A surface that mixes hydrophobic side chains with charges of both signs poses a double problem: a partner must cover the nonpolar groups without stripping water from charges it cannot pair. The target here, a transposase IS200-like domain-containing protein, presented such a site, assembled from helices, strands and loops.

The target's sequence was: MTNIRRYPANNQPIFITAVCYRRKPILAGASEKELLLSVMREVKANITFRMLAYAVLDDHFHWLILPEPDNDFSGIVQSVKLRFTHRWKREHNANQPVTLWQRRFWDHLIRDTDDLHRHMDYIHYNPVKHRLVSDPAAYPWSSFLAHQAKGRYPKGWGVQQAPDSIKALNFE

The starting design was a helical minibinder of 71 residues: MENKFLLKLLEELLEMYEEAKKNEKGRERAERKIMDQANIISELFDVPLQGETAEEVIKKVREEIEKLKKQ

Backbone model:
């Protein structure tokens, strides 16, 4: 289904949360997280958009992306979900229909510079929020280390406490 | 037109810089924030905002604003 929800010509970044069906931890294994990242790379190679930040958790993922103007960003999310499900079924020898994803996803159009920064921080802190690690730098399935290598996060960021910018926020 | 949001973000950076110049207290922190945000905007929108100082970055922010206003 195309063109139902066109991205406005404002060229705004979008924060996205996609959730596994009934919050089952389908992505809990390292192999499933790596599979999803591989699928994301394949979709990005075929559909032009920019991925500023991401995190893959056990039962959901977050993106911060900039699609092309007029691009239906729902189509990008759907392509990832469908391709992941196809490859997951093949690797698990599942011949029957399977539902891995909630049908709807959450999206938020970024409003300004502080909003952009806040959502990026939320993504990168999310593995600590979910107690998967105690240090964002220890989590391999997010964009945190790439941003830290670019000087965007000091040592110790997110280790002792949640950053003030995202304290008490819940985008999932 | 399609870059209205980018223009908004760039104008916010310029405003932060001009405000920081009026108050030496916290200027260094504000300039660091400008540098960090410009770096992210530069990557996300693929526009050239590189600089070693906030002044250099803001010069490029102004140039990009002028470019967008002519579109």
């Amino acid at each position: 289904m195309t063109n139902i929800r066109r991205y406005p010509a404002n060229n705004q970044p979008i924060f996205i949360t996609a959730v596994c069906y009934r919050r089952k931890p389908i992505l809990a294994g390292a192999s499933e997280k790596e599979l999803l990242l591989s699928v994301m790379r394949e979709v990005k190679a075929n559909i032009t958009f920019r991925m500023l930040a991401y995190a893959v958790l056990d039962d959901h993922f977050h993106w911060l992306i900039l699609p092309e103007p007029d691009n239906d960003f729902s189509g990008i999310v759907q392509s990832v979900k469908l391709r992941f499900t196809h490859r997951w079924k093949r690797e698990h020898n599942a011949n029957q229909p399977v539902t891995l994803w909630q049908r709807r996803f959450w999206d938020h159009l970024i409003r300004d510079t502080d909003d952009l920064h806040r959502h990026m921080d939320y993504i990168h802190y999310n593995p600590v929020k979910h107690r998967l690690v105690s240090d964002p730098a220890a989590y391999p399935w997010s964009s945190f280390l790439a941003h830290q290598a670019k000087g965007r996060y000091p040592k110790g960021w997110g280790v002792q406490q949640a950053p003030d910018s995202i304290k008490a926020l819940n985008f999932e | 037109m399609e870059n209205k949001f980018l223009l908004k973000l760039l104008e916010e950076l310029l405003e932060m810089y001009e405000e920081a110049k009026k108050n030496e207290k916290g200027r260094e922190r504000a300039e660091r924030k400008i540098m960090d945000q410009a770096n992210i905007i530069s990557e996300l929108f693929d526009v050239p905002l590189q600089g070693e100082t906030a002044e250099e970055v803001i010069k490029k922010v102004r140039e990009e604003i002028e470019k967008l206003k002519k579109q």

All structures and outcomes described here were computed, and none was checked by experiment.

The binder's first helix laid Phe5, Leu9 and Glu12 along the target's stretch from Ile110 to Thr113. Its second helix set Ile40, Leu44 and Phe45 against a hydrophobic patch formed by the target's Pro13, Leu52, Leu66, Leu116 and Met120, beside a basic rim of Arg50, Lys150 and Arg152. Each variant was built on and compared with the current lead, initially this starting design.

In the presence of L9K, E12K and I40R, predicted binding appeared greatly diminished. The binder's Leu9 and Glu12 had rested against the target's Asp112 and Thr113, and its Ile40 had reached into the hydrophobic patch. The variant could not be placed reliably, so its contacts were unknown. Desolvating the new positive charges may have been costly, but no single change could be blamed.

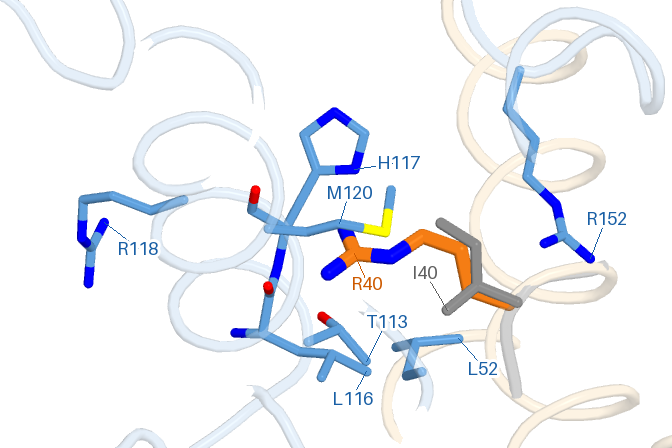
I40R is overlaid on the earlier design's pose, with the old side chain gray, the new one orange and target residues, including Leu52, Leu116, Met120 and Arg152, blue. The close-ups each come from a single predicted structure, whose polar contacts are dashed; a bond that most other predictions lack is treated as absent in the text.

Here is what E2V, E12K and D46N did to this binder: they sharply lowered its predicted affinity. Binder Glu2 had only grazed the target, whereas Glu12 had hydrogen-bonded to target Thr113, and the loop residue Asp46 had formed a salt bridge with target Arg50. No dependable binding mode emerged. Disturbing either polar anchor could have been responsible.

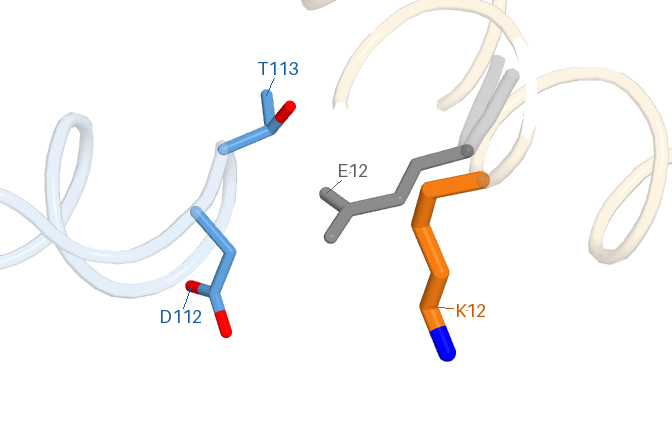
E12K is shown with the target's Asp112 and Thr113.

The affinity of the K8Q, Q37S and L44E variant was estimated to be far lower than that of the current lead. Binder Lys8 had been peripheral, Gln37 had hydrogen-bonded to target Thr113, and Leu44 had sat among the target's Pro13, Leu52, Leu66 and Leu116. The new complex was too uncertain to inspect, although a carboxylate in those nonpolar surroundings was a plausible liability.

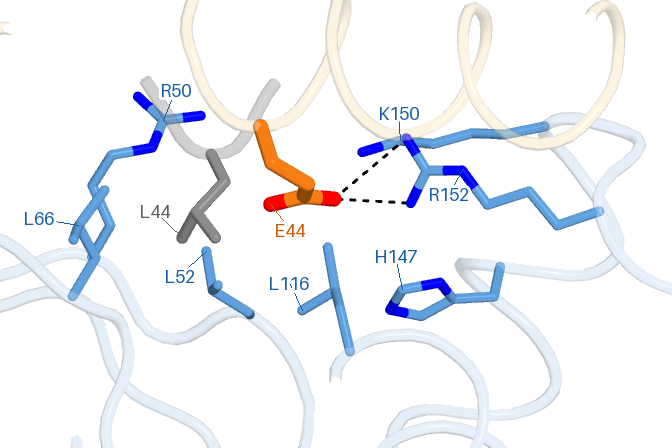
L44E is shown with target residues including Arg50, Leu52, Leu66 and Leu116.

With L9I, I40L and F45N present, modelled binding appeared much weaker. The first two changes preserved hydrophobicity but altered branching, beside the target's Thr113 and Leu116 respectively. The third put a small amide where an aromatic ring had covered the target's Pro13 and Leu66. Without a trustworthy pose, poorer shape could not be separated from lost nonpolar surface.

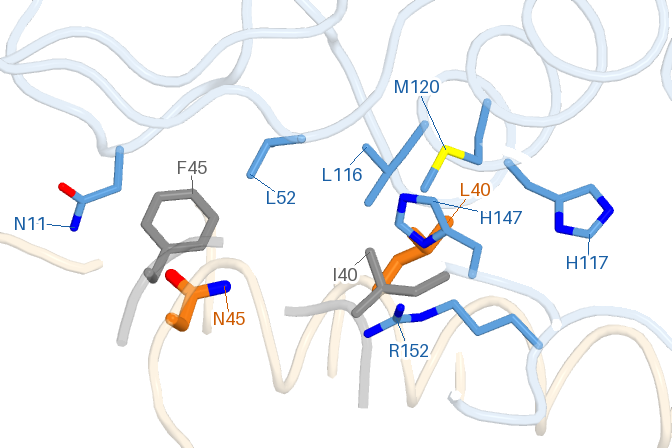
I40L and F45N are shown with target residues including Asn11, Leu52, Leu116 and Met120.

The effect of L9H, E43L and F45K was a steep fall in predicted affinity. Binder Glu43 had formed salt bridges with the target's Lys150 and Arg152, which leucine cannot do, while the binder's nonpolar Leu9 and Phe45 gave way to polar groups. The pose was unresolved, but each change seemed to run against the chemistry of an existing contact.

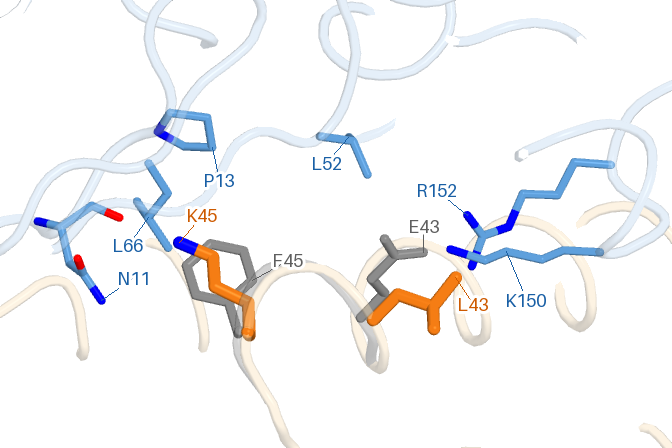
E43L and F45K are overlaid on the earlier design's pose, with the target's Pro13, Leu66, Lys150 and Arg152.

The E43D variant's affinity was estimated to be far below that of the current lead. Aspartate, shorter by a methylene group, retained the salt bridges to the target's Lys150 and Arg152, and its backbone still hydrogen-bonded to target Arg50. The losses lay nearby, where target Arg152 gave up a hydrogen bond with binder Asn39 and its contact with binder Ile40. The shorter acid may therefore have kept its own partners at its neighbours' expense.

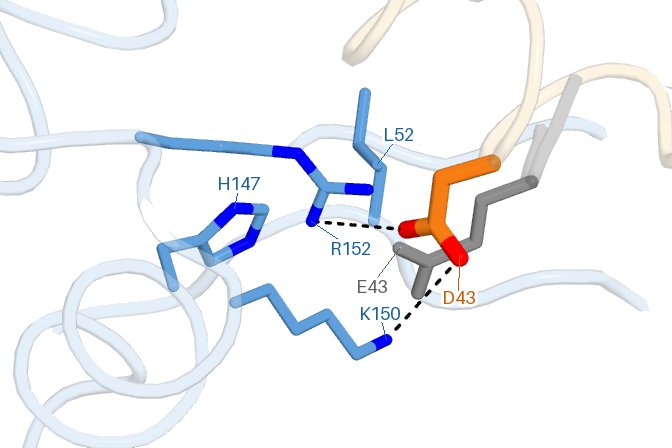
E43D is shown with the target's Leu52, His147, Lys150 and Arg152.

In the presence of M1L, E12G and Q37K, computed binding appeared severely diminished. Binder Met1 had merely brushed target Ala9, but the binder's Glu12 and Gln37 had both hydrogen-bonded to target Thr113. No reliable complex was obtained. A looser hold on that threonine was one possible cause, and glycine's tendency to destabilize helices was another.

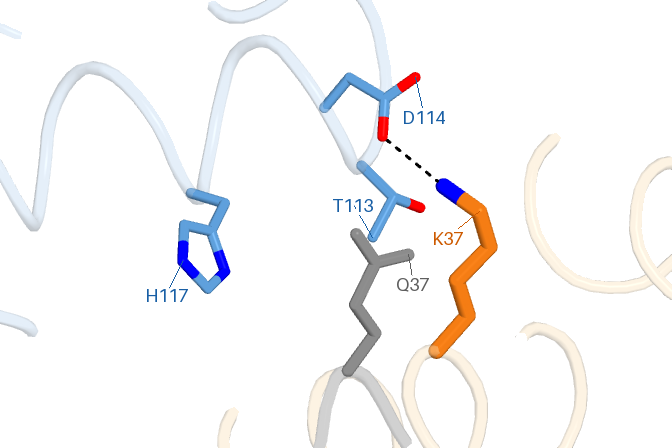
Q37K is shown with the target's Thr113, Asp114 and His117.

Here is what L9N did on its own: it greatly lowered the expected affinity. The leucine, in the binder's first helix, had lain against the target's Asp112 and Thr113, and with asparagine the binder found no well-defined position. Even polar residues offer carbon surface for packing, and leucine probably covered it better while also favoring the helix.

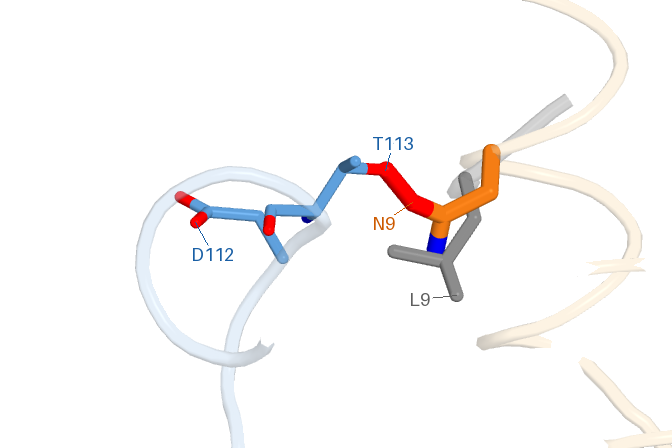
L9N is shown with the target's Asp112 and Thr113.

The N39D variant's affinity was estimated to be higher than that of the current lead. Asn39, in the binder's second helix, had met target Arg152 through hydrogen bonding and packing, and aspartate formed a salt bridge instead. Because the two side chains are nearly the same size, the gain most likely came from charge complementarity with the basic rim. This variant became the current lead.

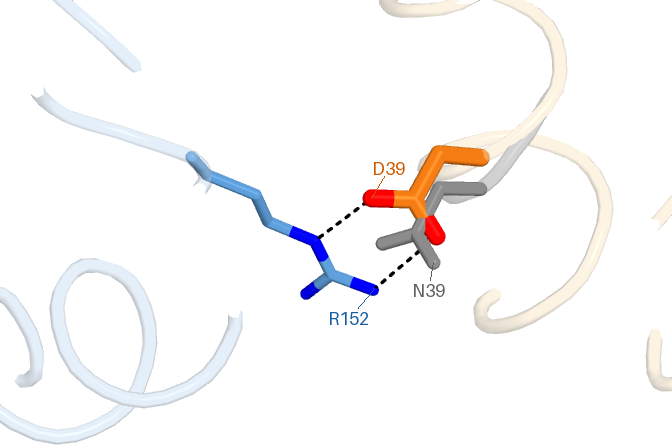
N39D is shown with the target's Arg152.

With E12N, I40W, I41F and F45S added, predicted binding appeared much reduced. Large rings replaced binder Ile40, in the hydrophobic patch, and Ile41, at its margin. Meanwhile serine removed the ring beside the target's Pro13 and Leu66, and asparagine shortened a hydrogen-bonding partner of target Thr113. Crowding and lost contact were both conceivable, but no credible pose distinguished them.

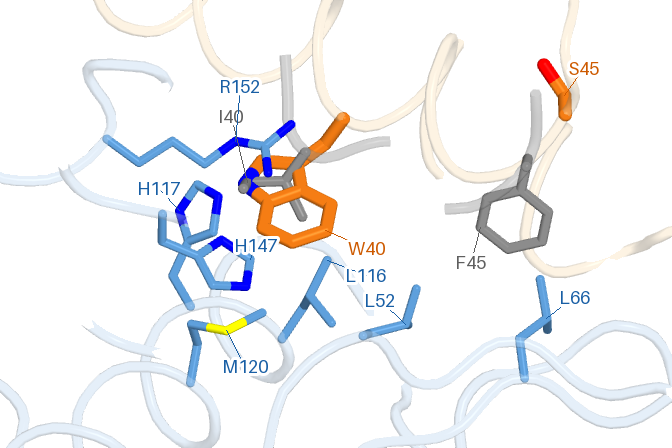
I40W and F45S are shown with target residues including Leu52, Leu66, Leu116 and Met120.

The effect of I40L alone was a large drop in modelled affinity. Leucine kept isoleucine's contacts with the target's Met120 and Arg152 but exchanged Leu52 and Leu116 for His117, and binder Glu12 no longer nestled against target Thr113. Moving a methyl branch apparently left part of the hydrophobic patch less well covered, with nothing in this design to compensate.

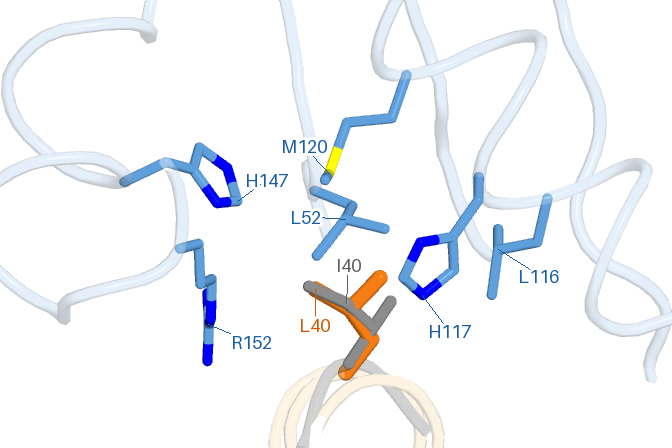
I40L is shown with target residues including Leu52, Leu116, His117 and Met120.

For the E2K, Q37S, E43D and L44F variant, affinity was estimated to exceed that of the current lead. Binder Phe44 kept leucine's contacts with the target's Leu52 and Leu116, traded Pro13 and Leu66 for Met120 and His147, and hydrogen-bonded through its backbone to target Arg50. Binder Asp43 added Arg50 to its salt-bridge partners on the target, Lys150 and Arg152. The hydrogen bonding of binder position 37 moved from the target's Thr113 and Asp114 to His117, while binder Lys2 stayed peripheral.

Packing was lost between binder Ile40 and target Leu52 and between binder Glu12 and target Thr113, as with I40L, but here the larger ring at position 44 may have compensated. No change could be credited alone, yet E43D, damaging by itself earlier, was accommodated in this setting. All four were carried forward.

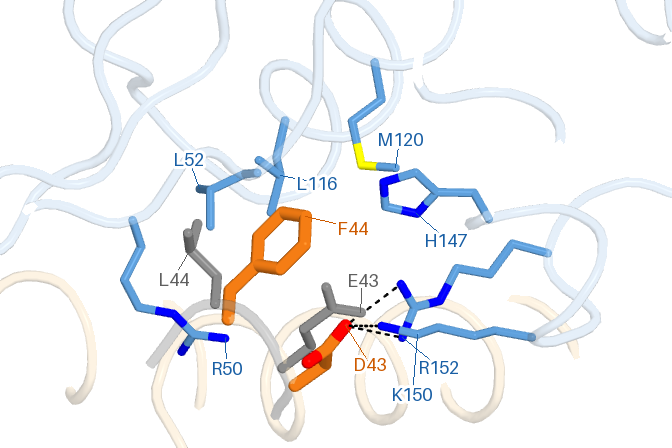
L44F and E43D are shown with target residues including Arg50, Leu52, Met120, His147 and Arg152.

In the presence of M1S, I40K and F45W, predicted binding appeared enhanced. Binder Trp45 preserved the contacts with the target's Asn11, Pro13 and Leu66 and added a hydrogen bond to the backbone of that asparagine, which a phenylalanine ring cannot supply. Binder Lys40 left target Leu116 but still lay along His117, Met120 and Arg152, now hydrogen-bonding to the histidine. Binder Ser37 gained contact with target Thr113, and Ser1 remained at the fringe. With binder Phe44 covering the patch, position 40 was perhaps free to use a long chain with a polar tip. The three changes, never tested separately, passed into the current lead.

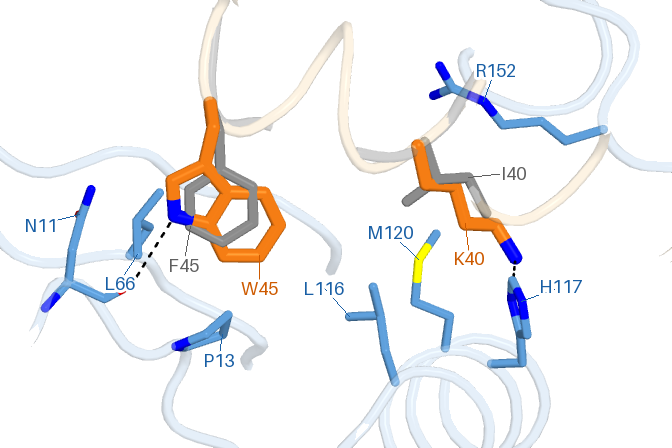
I40K and F45W are shown with target residues including Asn11, Pro13, Leu66, His117 and Met120.

Here is what K2R, F5V, K8N and D39I did: they cut the computed affinity heavily. Binder Lys2 had made only glancing contact, but Phe5 had fitted between target loops, Lys8 had hydrogen-bonded to the backbone of target Arg111, and Asp39 had paired with target Arg152. The variant had no convincing pose, and disruption of any of these interactions might have contributed.

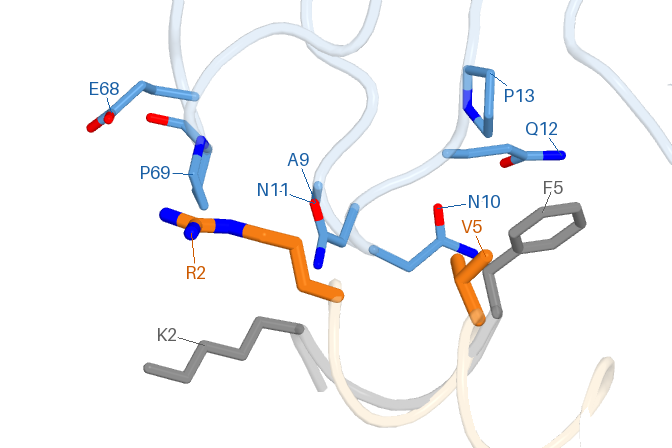
F5V and K2R are overlaid on the earlier design's pose, with target residues including Asn10, Asn11, Gln12 and Pro13.

The F5E variant's affinity was estimated to be much lower than that of the current lead. The binder's ring had been surrounded by the target's Asn10, Gln12, Pro13, Ile110 and Arg111, and glutamate yielded no dependable placement. Despite the nearby arginine, this niche seemed to need a broad nonpolar face more than a countercharge.

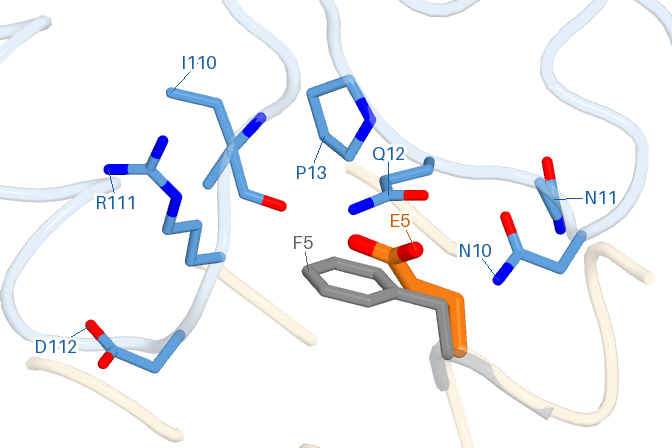
F5E is overlaid on the earlier design's pose, with target residues including Gln12, Pro13, Ile110 and Arg111.

With K8F present, modelled binding appeared strongly diminished. Phenylalanine could not donate the hydrogen bond that binder Lys8 had made to the backbone of target Arg111, and the change also removed a positive charge near target Asp112. Either loss may have mattered, although the variant's position on the target was too uncertain to tell.

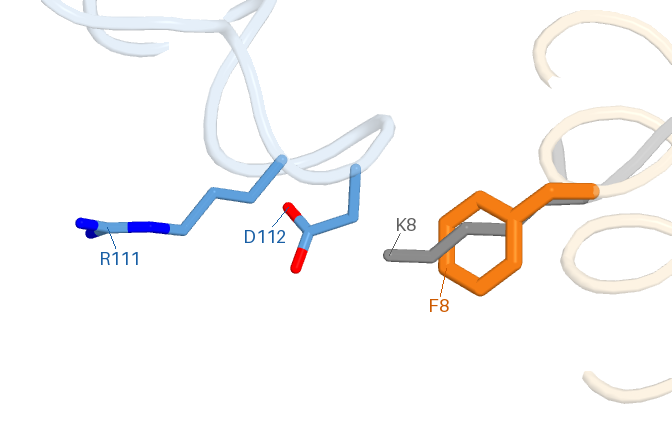
K8F is overlaid on the earlier design's pose, with the target's Arg111 and Asp112.

The effect of L6P, V57I and V61A was a large loss of predicted affinity. Neither Leu6, in the binder's first helix, nor the valines, in its third, had touched the target consistently, so contacts did not explain the result or the lack of a settled pose. Proline may have distorted the helix, or the other changes may have disturbed the binder's internal packing.

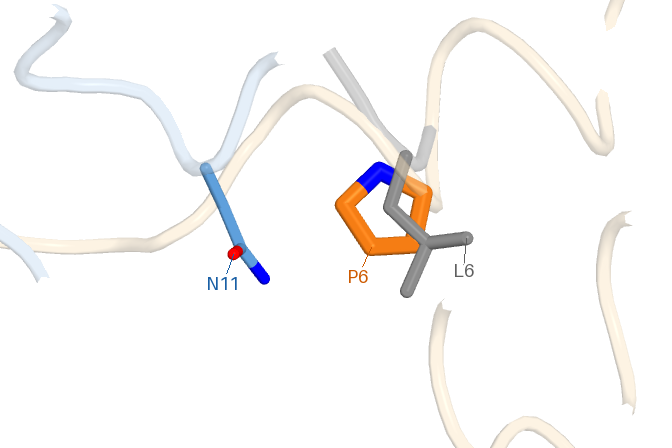
L6P is overlaid on the earlier design's pose, with the target's Asn11.

The best design overall carried M1S, E2K, Q37S, N39D, I40K, E43D, L44F and F45W. It was predicted to bind far better than the starting design, through a confidently modelled interface.

Its sequence was: SKNKFLLKLLEELLEMYEEAKKNEKGRERAERKIMDSADKISDFWDVPLQGETAEEVIKKVREEIEKLKKQ

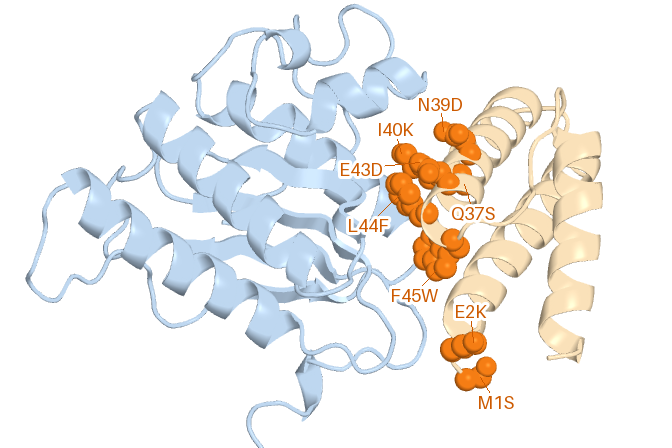
The final complex is shown with the target pale blue, the binder pale orange and the side chains that differ from the start as orange spheres.

Taken together, the predictions favored aromatic anchors bordered by well-matched polar groups. On the binder's first helix, they favored Phe5 between the target's loops, Leu9 against target Asp112 and Thr113, and hydrogen-bonding side chains at positions 8 and 12. On the second, they favored Phe44 over the target's Leu52, Leu116 and Met120, and Trp45 by its Pro13 and Leu66, in combination with binder Ser37 and Lys40 directed at target His117. Acids at binder positions 39, 43 and 46 complemented the basic rim, while binder Lys33 paired with target Asp114.

The predictions disfavored an acid at binder position 5, a small amide at 9 and an aromatic ring at 8. Less certainly, since these came with other changes, they disfavored charged or small polar residues at 44 and 45, and proline in the first helix. At positions 40 and 43, conservative single changes were costly while certain combinations fared well, so these side chains were best judged together with their neighbours.